# Designing a nanobody against a bacterial CRISPR-associated protein

Target, a bacterial CRISPR-associated protein: MKRHLNTLFVTTQGAYLAKEGETVVVKVEGEVKLTIPVHTLGGIVCFGQVSCSPYLMGFCAEKEVAISFLTETGDFLAKVQGPVSGNVLLRREQYRS

Starting nanobody, numbered sequentially rather than by an antibody scheme: QVQLVETGGGSVQAGDSLTLSCAASERTFRDYDIGWYRQVPGKEREPVAALRAYGSRTNYADSVEGRFTISRDNAKNTMYLRMSSLKPEDTAVYYCAARSTIYISNGFEYWGQGTQVTVSS

Predicted starting complex, target first:
């Protein structure tokens, strides 16, 4: 049985998310504030002026970890995700209802 | 790890003002969402006021809006709750709380031990 995956929320303005190996690294003013393995995440949500590298986008898409971008007040702006067709059914913990 | 310590509680009369302070141990306190909660015995802890670290505003419970003001002094790593026009219904233990602006859960992560506010009629 697969574990429930967590969502990473980033509200720090000016934060930059990058890929280091198989981890997400959150940097603020050049300092690493958090390092977390992508495989522990079900998604990433960024509020306001938060950016991420294309390499992180690609890796997260491959691992089916969506990256969502919202305004500072939580209104949807954009989402980066990989293909969601057919092969999504290979994820064994999908809810049937 | 962030340690939070509330001060400024006490007994006052209805109509009085009181300011609570919350000192934080974390040097980059400006990078935390902060809030005040209160709890009356036998009831769940309820939100009173919140202040986001970034791009965000203050939020107040309807019962305190217009009377309470949340603020912070990042140079002193301290936040405040200025309470005016106090009513007996404001009697509670008041807790300050903080959450990193980079988080995994939706709740606040760090809590003070609380300070009692008692408002007599």
């Amino acid at each position: 049985m697969k574990r429930h995956l967590n969502t990473l929320f980033v509200t720090t303005q000016g934060a930059y998310l990058a890929k280091e190996g198989e981890t997400v690294v959150v940097k603020v003013e050049g300092e690493v504030k958090l390092t977390i393995p992508v495989h522990t995440l079900g998604g990433i949500v960024c509020f306001g002026q938060v950016s991420c590298s294309p390499y992180l986008m690609g890796f997260c898409a491959e691992k089916e970890v969506a990256i969502s971008f919202l305004t500072e007040t939580g209104d949807f702006l954009a989402k980066v995700q990989g293909p969601v067709s057919g092969n999504v059914l290979l994820r064994r913990e999908q809810y049937r209802s | 790890q962030v340690q939070l310590v509330e001060t400024g509680g006490g007994s006052v009369q209805a109509g009085d003002s009181l300011t609570l302070s919350c000192a934080a141990s974390e040097r980059t306190f400006r990078d935390y969402d902060i809030g005040w909660y209160r709890q009356v015995p036998g009831k769940e802890r309820e939100p009173v006021a919140a202040l986001r670290a970034y791009g965000s505003r203050t939020n107040y419970a309807d019962s305190v809006e217009g009377r309470f003001t949340i603020s912070r002094d990042n140079a002193k790593n301290t936040m405040y709750l200025r309470m005016s026009s106090l009513k007996p219904e404001d009697t509670a233990v008041y807790y300050c709380a903080a959450r990193s602006t980079i988080y995994i859960s939706n709740g606040f992560e760090y809590w003070g031990q609380g300070t009692q506010v008692t408002v007599s009629s």

All structures and binding effects described here are computed predictions, not experimental measurements.

Variant 1. The substitution p.Tyr103Ser, in the binder's CDR3, is predicted to diminish binding. In the starting design, Tyr103 lies against target Phe9, and the two backbones are hydrogen-bonded. With serine, the binder cannot be placed reliably. Serine has the same backbone groups, so the likely cause is the loss of the ring and its nonpolar contact.

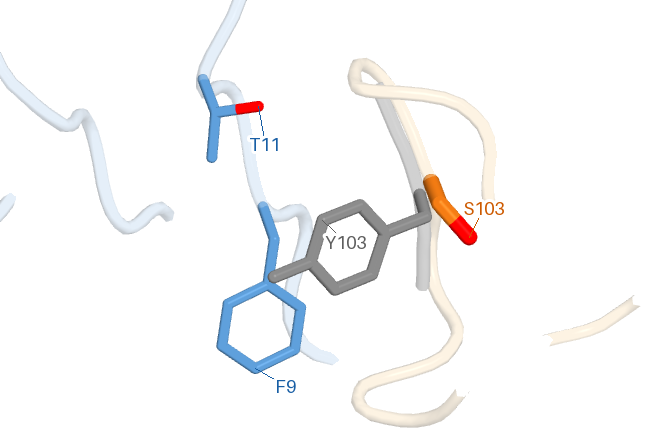
The p.Tyr103Ser site near target Phe9 and Thr11, with the old side chain in gray, the new one in orange and target residues in blue. Only one of the repeated predictions is pictured each time, with dashes for its possible hydrogen bonds; the text follows the consensus of the predictions, so the two can differ.

Variant 2. In CDR2, p.Arg52Asn is predicted to be harmless, leaving binding about the same. Arg52 only grazes target Glu72, whereas asparagine hydrogen-bonds to that residue's backbone. The new bond brings no evident gain, and the starting design remains the running best.

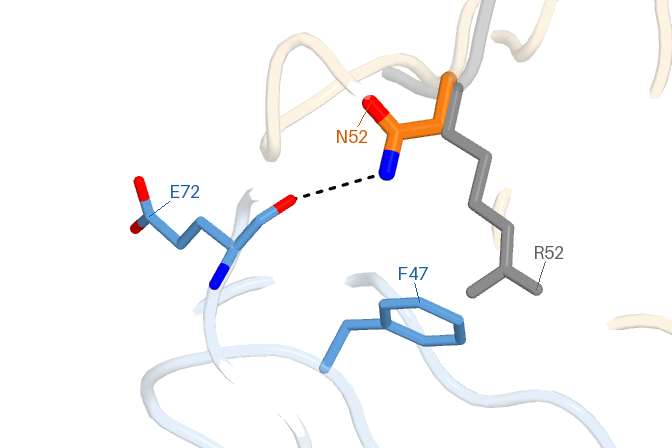
The p.Arg52Asn site with target Phe47 and Glu72, the old binder laid onto the new pose.

Variant 3. With p.Tyr103Leu and p.Ile104Thr together, the modelled interaction gets weaker. The ring against target Phe9 becomes an aliphatic chain, and Ile104, which rests against target Asn6 and Ile36, becomes smaller and more polar. No dependable pose emerges. Either substitution could cost nonpolar contact, and their effects cannot be separated.

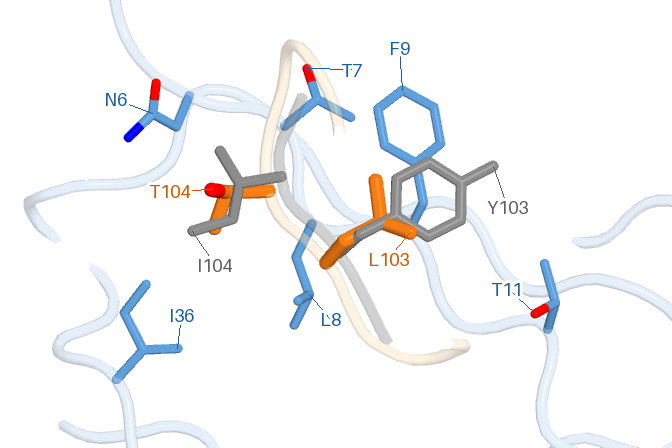
The p.Tyr103Leu and p.Ile104Thr sites with target Asn6, Leu8, Phe9 and Ile36.

Variant 4. On its own, p.Ile102Leu in CDR3 is predicted to be harmful. Ile102 nestles among target Val10, Thr12, Val26, Lys33 and Leu34, while the leucine design has no well-defined placement. The two side chains are isomers that branch at different carbons, which suggests that shape matters here as well as hydrophobicity.

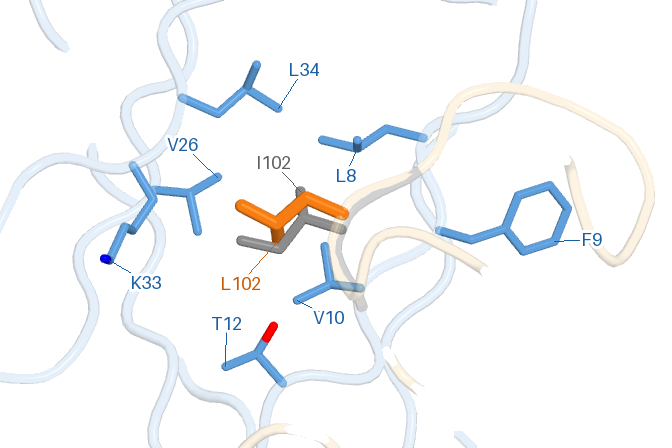
The p.Ile102Leu site among target Val10, Thr12, Val26, Lys33 and Leu34.

Variant 5. At the same position, p.Ile102Pro makes the modelled interaction weaker and leaves the pose uncertain. Proline offers less side chain to the patch around target Val10 and Leu34. It also restricts the backbone between binder Thr101 and Tyr103, both of which hydrogen-bond to the target's main chain, so it may disturb that pairing.

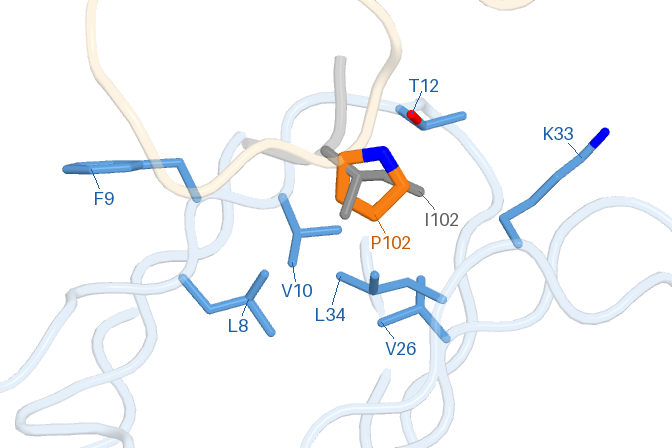
The p.Ile102Pro site with target Phe9, Val10, Thr12, Lys33 and Leu34.

Variant 6. Combining p.Asp33Ser in CDR1 with p.Tyr103Gly is predicted to diminish binding. Binder Asp33 has only a glancing contact with target Thr11, but glycine removes the whole side chain that meets target Phe9. The model settles on no clear binding mode. Loss of the ring would fit variant 1, although the CDR1 substitution may contribute.

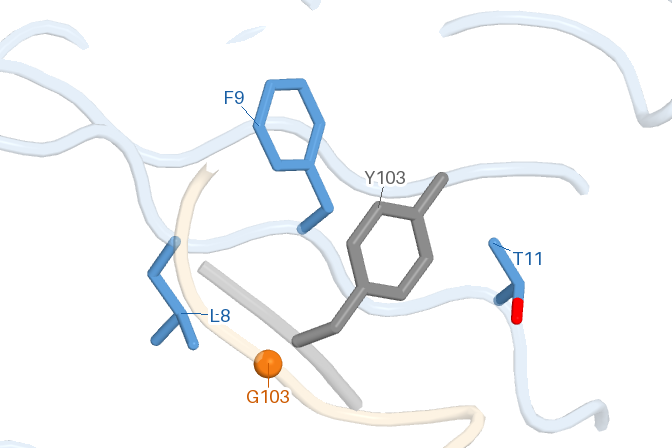
The p.Tyr103Gly site with target Leu8, Phe9 and Thr11.

Variant 7. With p.Ile102Phe, the modelled interaction gets stronger. Phenylalanine keeps the contacts with target Val10, Lys33 and Leu34 and gives up those with Thr12 and Val26. Elsewhere, binder Arg30 forms a salt bridge with target Glu29, and binder Asp31 settles against target Lys33 in another. Binder Tyr54 leaves target Gln13, and binder Thr101 loses its packing with target Thr11. The broad, flat ring may suit this patch and seat the binder so that CDR1 reaches opposite charges. This design becomes the running best.

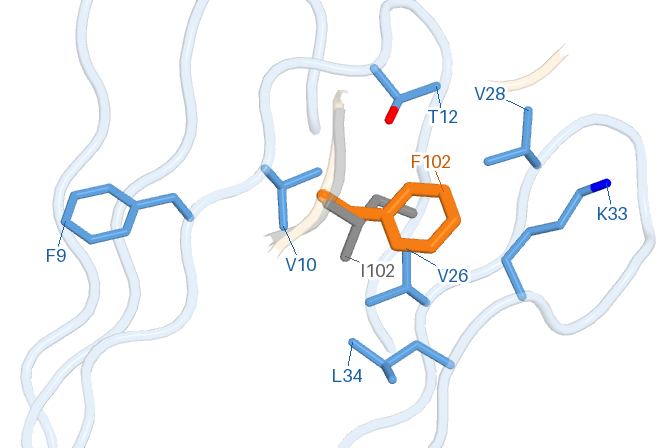
The p.Ile102Phe site with target Val10, Thr12, Val26, Lys33 and Leu34.

Variant 8. The CDR3 pair p.Tyr103Phe and p.Glu109Arg is predicted to boost binding. Phe103 preserves both the backbone bond and the side-chain contact with target Phe9, so the tyrosine hydroxyl appears dispensable. Position 109 has no persistent target contact with either charge, and binder Tyr54 loses a hydrogen bond to target Lys33. These contacts do not explain the gain, and neither substitution can be credited alone. Both join Phe102 in the running best.

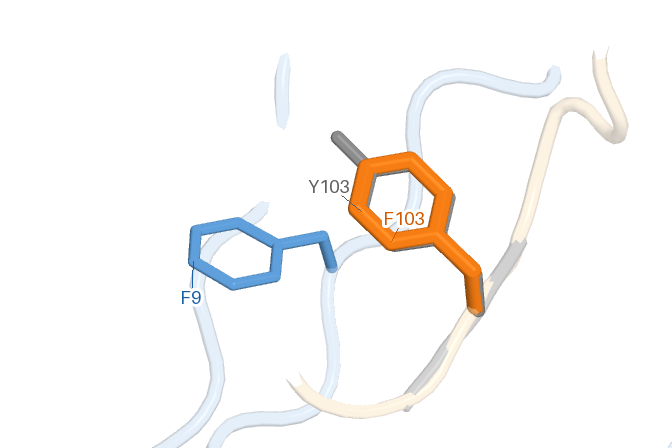
The p.Tyr103Phe site beside target Phe9.

Variant 9. Together, p.Ile104Leu and p.Ser105Tyr in CDR3 are predicted to be very harmful. Leucine meets the same target residues as Ile104 does in the running best: Asn6, Leu8 and Ile36. Ser105, however, hydrogen-bonds to target Asn6 and to the backbone of Thr7, whereas tyrosine merely brushes Thr7 and Phe9. Binder Tyr54 regains its bond to target Lys33, but this does not compensate. The lost bonds at 105 are the likelier cause, though leucine is not tested separately.

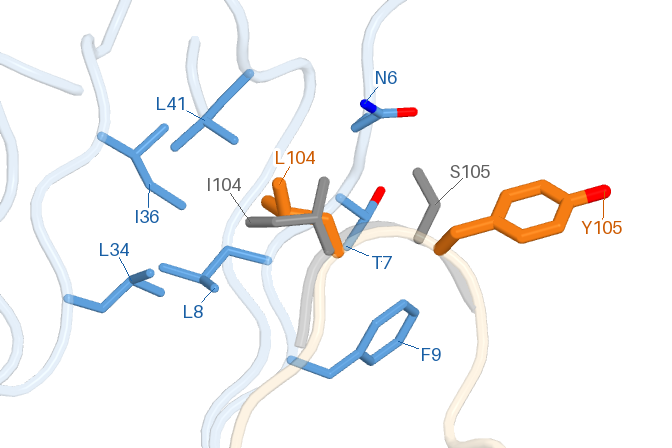
The p.Ile104Leu and p.Ser105Tyr sites with target Asn6, Thr7, Leu8, Phe9 and Ile36.

Variant 10. The modelled interaction gets much weaker with p.Asp31Glu and p.Phe103Asn, and no reliable pose remains. Glutamate keeps the charge that Asp31 presents to target Lys33 but lengthens its reach. Asparagine puts a small polar amide where a ring meets target Phe9. The latter is the more drastic chemical change and echoes variant 1, but both may matter.

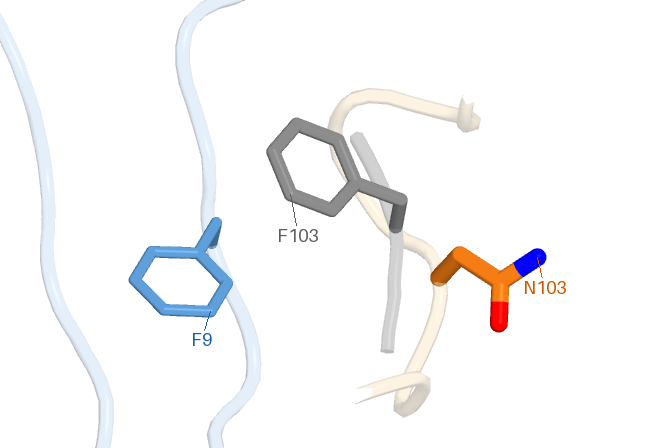
The p.Phe103Asn site beside target Phe9.

Variant 11. Introducing p.Phe103Ile and p.Ile104Tyr is predicted to diminish binding sharply. The ring is removed from beside target Phe9, and another is added where Ile104 meets target Asn6, Leu8 and Ile36. The binder's placement becomes uncertain. Neighbouring side chains in an extended strand point in opposite directions, so a ring at 104 is unlikely to stand in for one at 103.

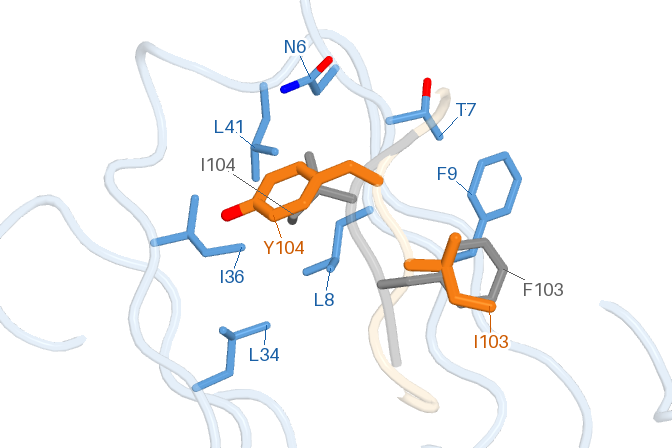
The p.Phe103Ile and p.Ile104Tyr sites with target Asn6, Leu8, Phe9 and Ile36.

Variant 12. The single substitution p.Ile104Trp makes the modelled interaction much weaker. Tryptophan keeps the contacts with target Asn6, Leu8 and Ile36 and extends to Thr7 and Leu41. Binder Phe103 also reaches target Thr11, and binder Tyr54 bonds to target Lys33. These added contacts do not explain the decline. The bulky indole may fit awkwardly, and touching more of the target need not mean fitting it better.

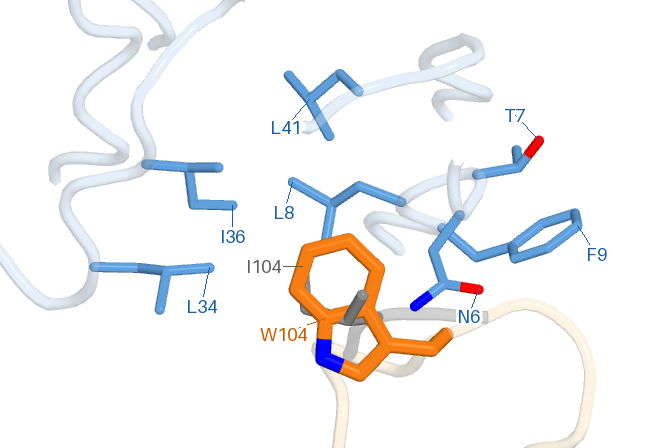
The p.Ile104Trp site with target Asn6, Thr7, Leu8, Ile36 and Leu41.

Variant 13. Pairing p.Asp31Pro with p.Tyr54Val is predicted to be highly harmful, and the complex has no trustworthy arrangement. Proline cannot form the salt bridge that Asp31 makes with target Lys33. In CDR2, valine is probably too short to cover target Thr12, Val28 and Glu29 as Tyr54 does. Either loss could account for the result.

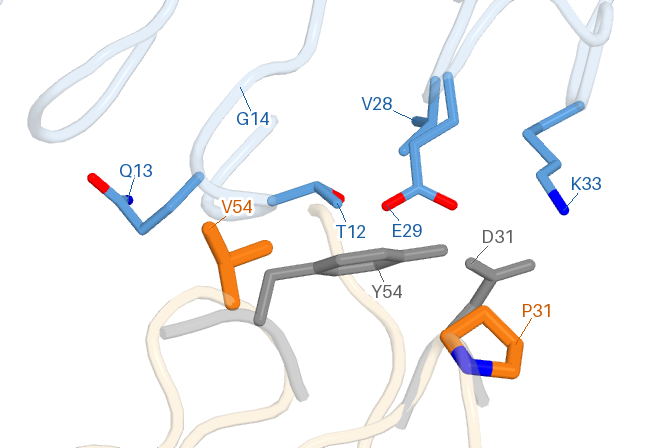
The p.Asp31Pro and p.Tyr54Val sites with target Thr12, Val28, Glu29 and Lys33, the variant laid onto the earlier design's pose.

Variant 14. With p.Tyr54Phe and p.Ser105Thr, the modelled interaction gets far weaker, and the pose is unresolved. Phenylalanine keeps the ring that lies against target Thr12, Val28 and Glu29 but lacks the hydroxyl that can bond to Lys33. Threonine adds a methyl group where Ser105 bonds to target Asn6 and Thr7, and may crowd that site. At least one of these conservative changes seems poorly tolerated, but the variant does not reveal which.

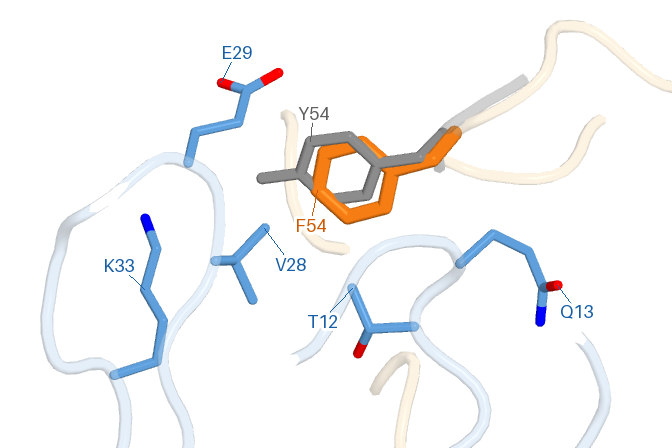
The p.Tyr54Phe site with target Thr12, Val28, Glu29 and Lys33, the variant laid onto the earlier design's pose.

Variant 15. In CDR2, p.Arg57Tyr is predicted to diminish binding greatly. Arg57 forms a salt bridge with target Glu72, and with neutral tyrosine the binder finds no convincing position. Because the substitution is made alone, it suggests that a long, positively charged side chain at 57 helps anchor the binder to this acidic loop residue.

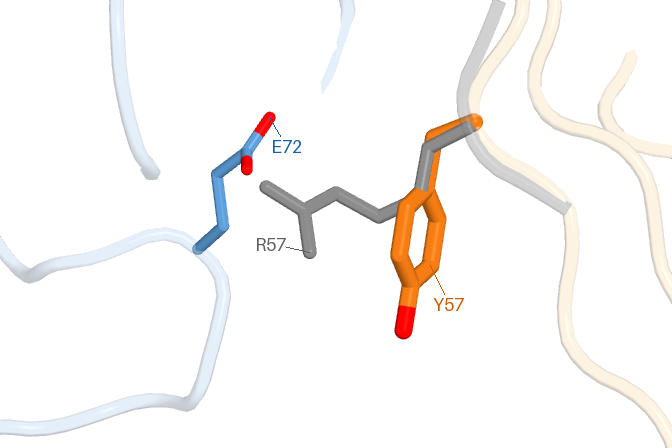
The p.Arg57Tyr site with target Glu72, the variant laid onto the earlier design's pose.

Variant 16. The CDR3 substitution p.Thr101Asp is predicted to be very harmful. Thr101 hydrogen-bonds through its backbone to target Thr11 and Thr12, while its side chain bonds to and rests against Thr12. With aspartate, the model cannot place the binder with any certainty. This closely fitted spot probably needs threonine's small, neutral hydroxyl, which can donate a hydrogen bond as a charged carboxylate cannot.

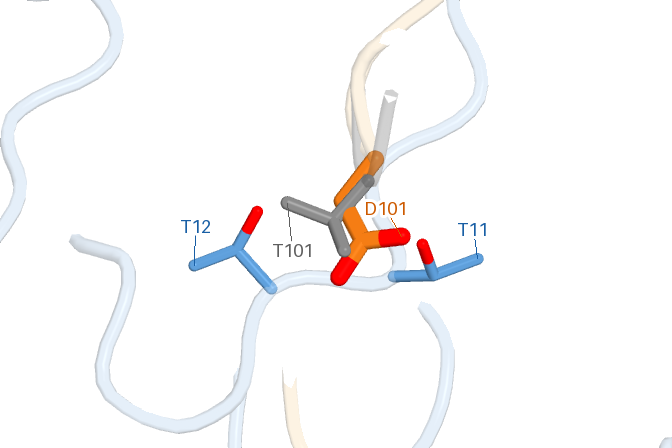
The p.Thr101Asp site with target Thr11 and Thr12.

Variant 17. Together, p.Ile34Val in CDR1 and p.Ser100Pro in CDR3 are predicted to be helpful. Binder position 34 has no lasting target contact before or after, and position 100 goes from none to a faint touch on target Thr11. Direct contacts therefore explain little. Proline may stiffen CDR3 just ahead of its binding stretch, or valine may adjust the nanobody's internal packing. Both are carried into the running best.

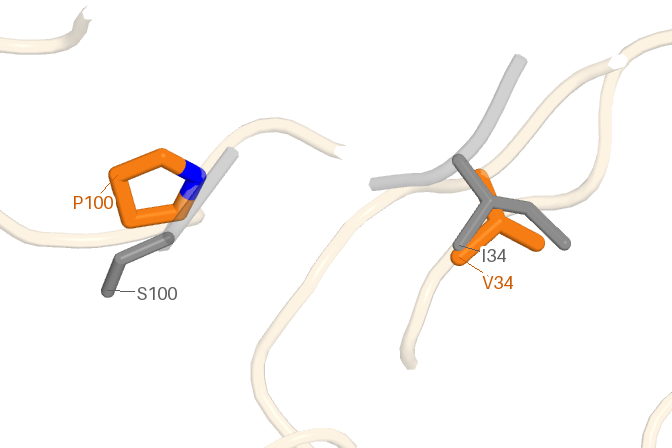
The p.Ile34Val and p.Ser100Pro sites, with no target residue close enough to be drawn.

Variant 18. The combination of p.Arg57Met and p.Thr101Ile makes the modelled interaction much weaker, with no stable prediction of the pose. Methionine is long but lacks the charge for the salt bridge to target Glu72. Isoleucine is branched like threonine but lacks the hydroxyl that bonds to target Thr12. Both losses agree with variants 15 and 16, although their shares are unknown.

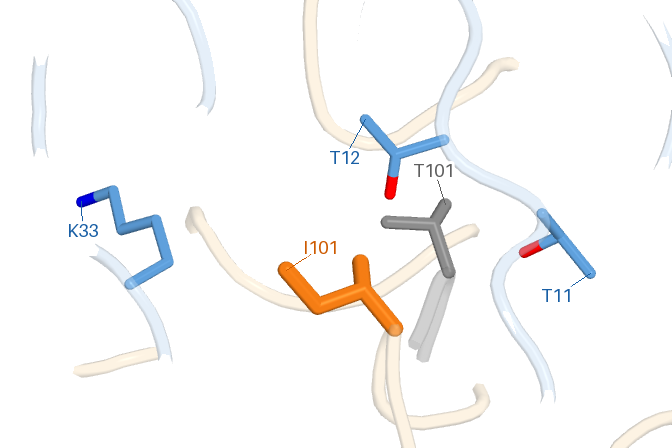
The p.Thr101Ile site with target Thr11, Thr12 and Lys33.

The overall best is variant 17, which carries p.Ile34Val, p.Ser100Pro, p.Ile102Phe, p.Tyr103Phe and p.Glu109Arg. It is predicted to bind far better than the starting design, and its modelled interface is well defined.

Final nanobody sequence: QVQLVETGGGSVQAGDSLTLSCAASERTFRDYDVGWYRQVPGKEREPVAALRAYGSRTNYADSVEGRFTISRDNAKNTMYLRMSSLKPEDTAVYYCAARPTFFISNGFRYWGQGTQVTVSS

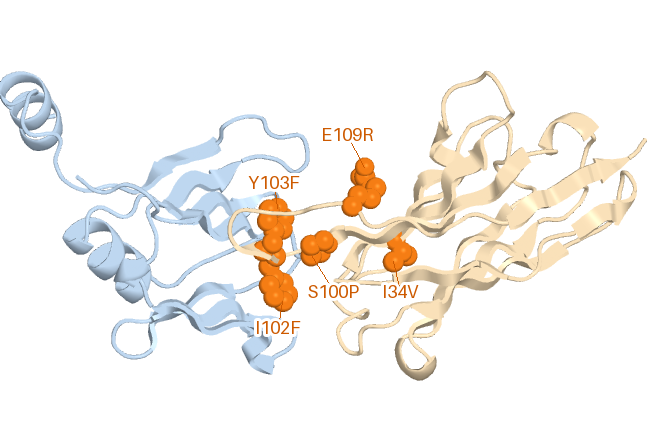
The whole final complex, with the target in pale blue, the binder in pale orange and the side chains that differ from the start as orange spheres.

The predictions favor a binder whose CDR3 runs alongside the target from Asn6 to Thr12, with backbone hydrogen bonds from binder positions 101, 103 and 105. Position 101 suits threonine, whose hydroxyl meets target Thr12. Position 102 does best with phenylalanine against target Val10, Lys33 and Leu34, and 103 with an aromatic ring against target Phe9. Isoleucine at 104 fits target Asn6, Leu8 and Ile36, and a small serine at 105 bonds to target Asn6 and Thr7.

Around this stretch, the predictions favor complementary charges: binder Asp31 facing target Lys33, and binder Arg57 facing target Glu72. Binder Arg52 also pairs with Glu72 in the final model, though it is replaceable in the starting design. Binder Tyr54 covers target Thr12, Val28 and Glu29 and bonds to Lys33. Support for the choices at 31, 54 and 105 comes only from paired substitutions, as does that for Val34, Pro100 and Arg109, which make little or no target contact.

The predictions argue against removing the charge at binder position 57, the hydroxyl at 101 or the ring at 103. They also disfavor leucine or proline at 102 and a side chain as bulky as tryptophan at 104.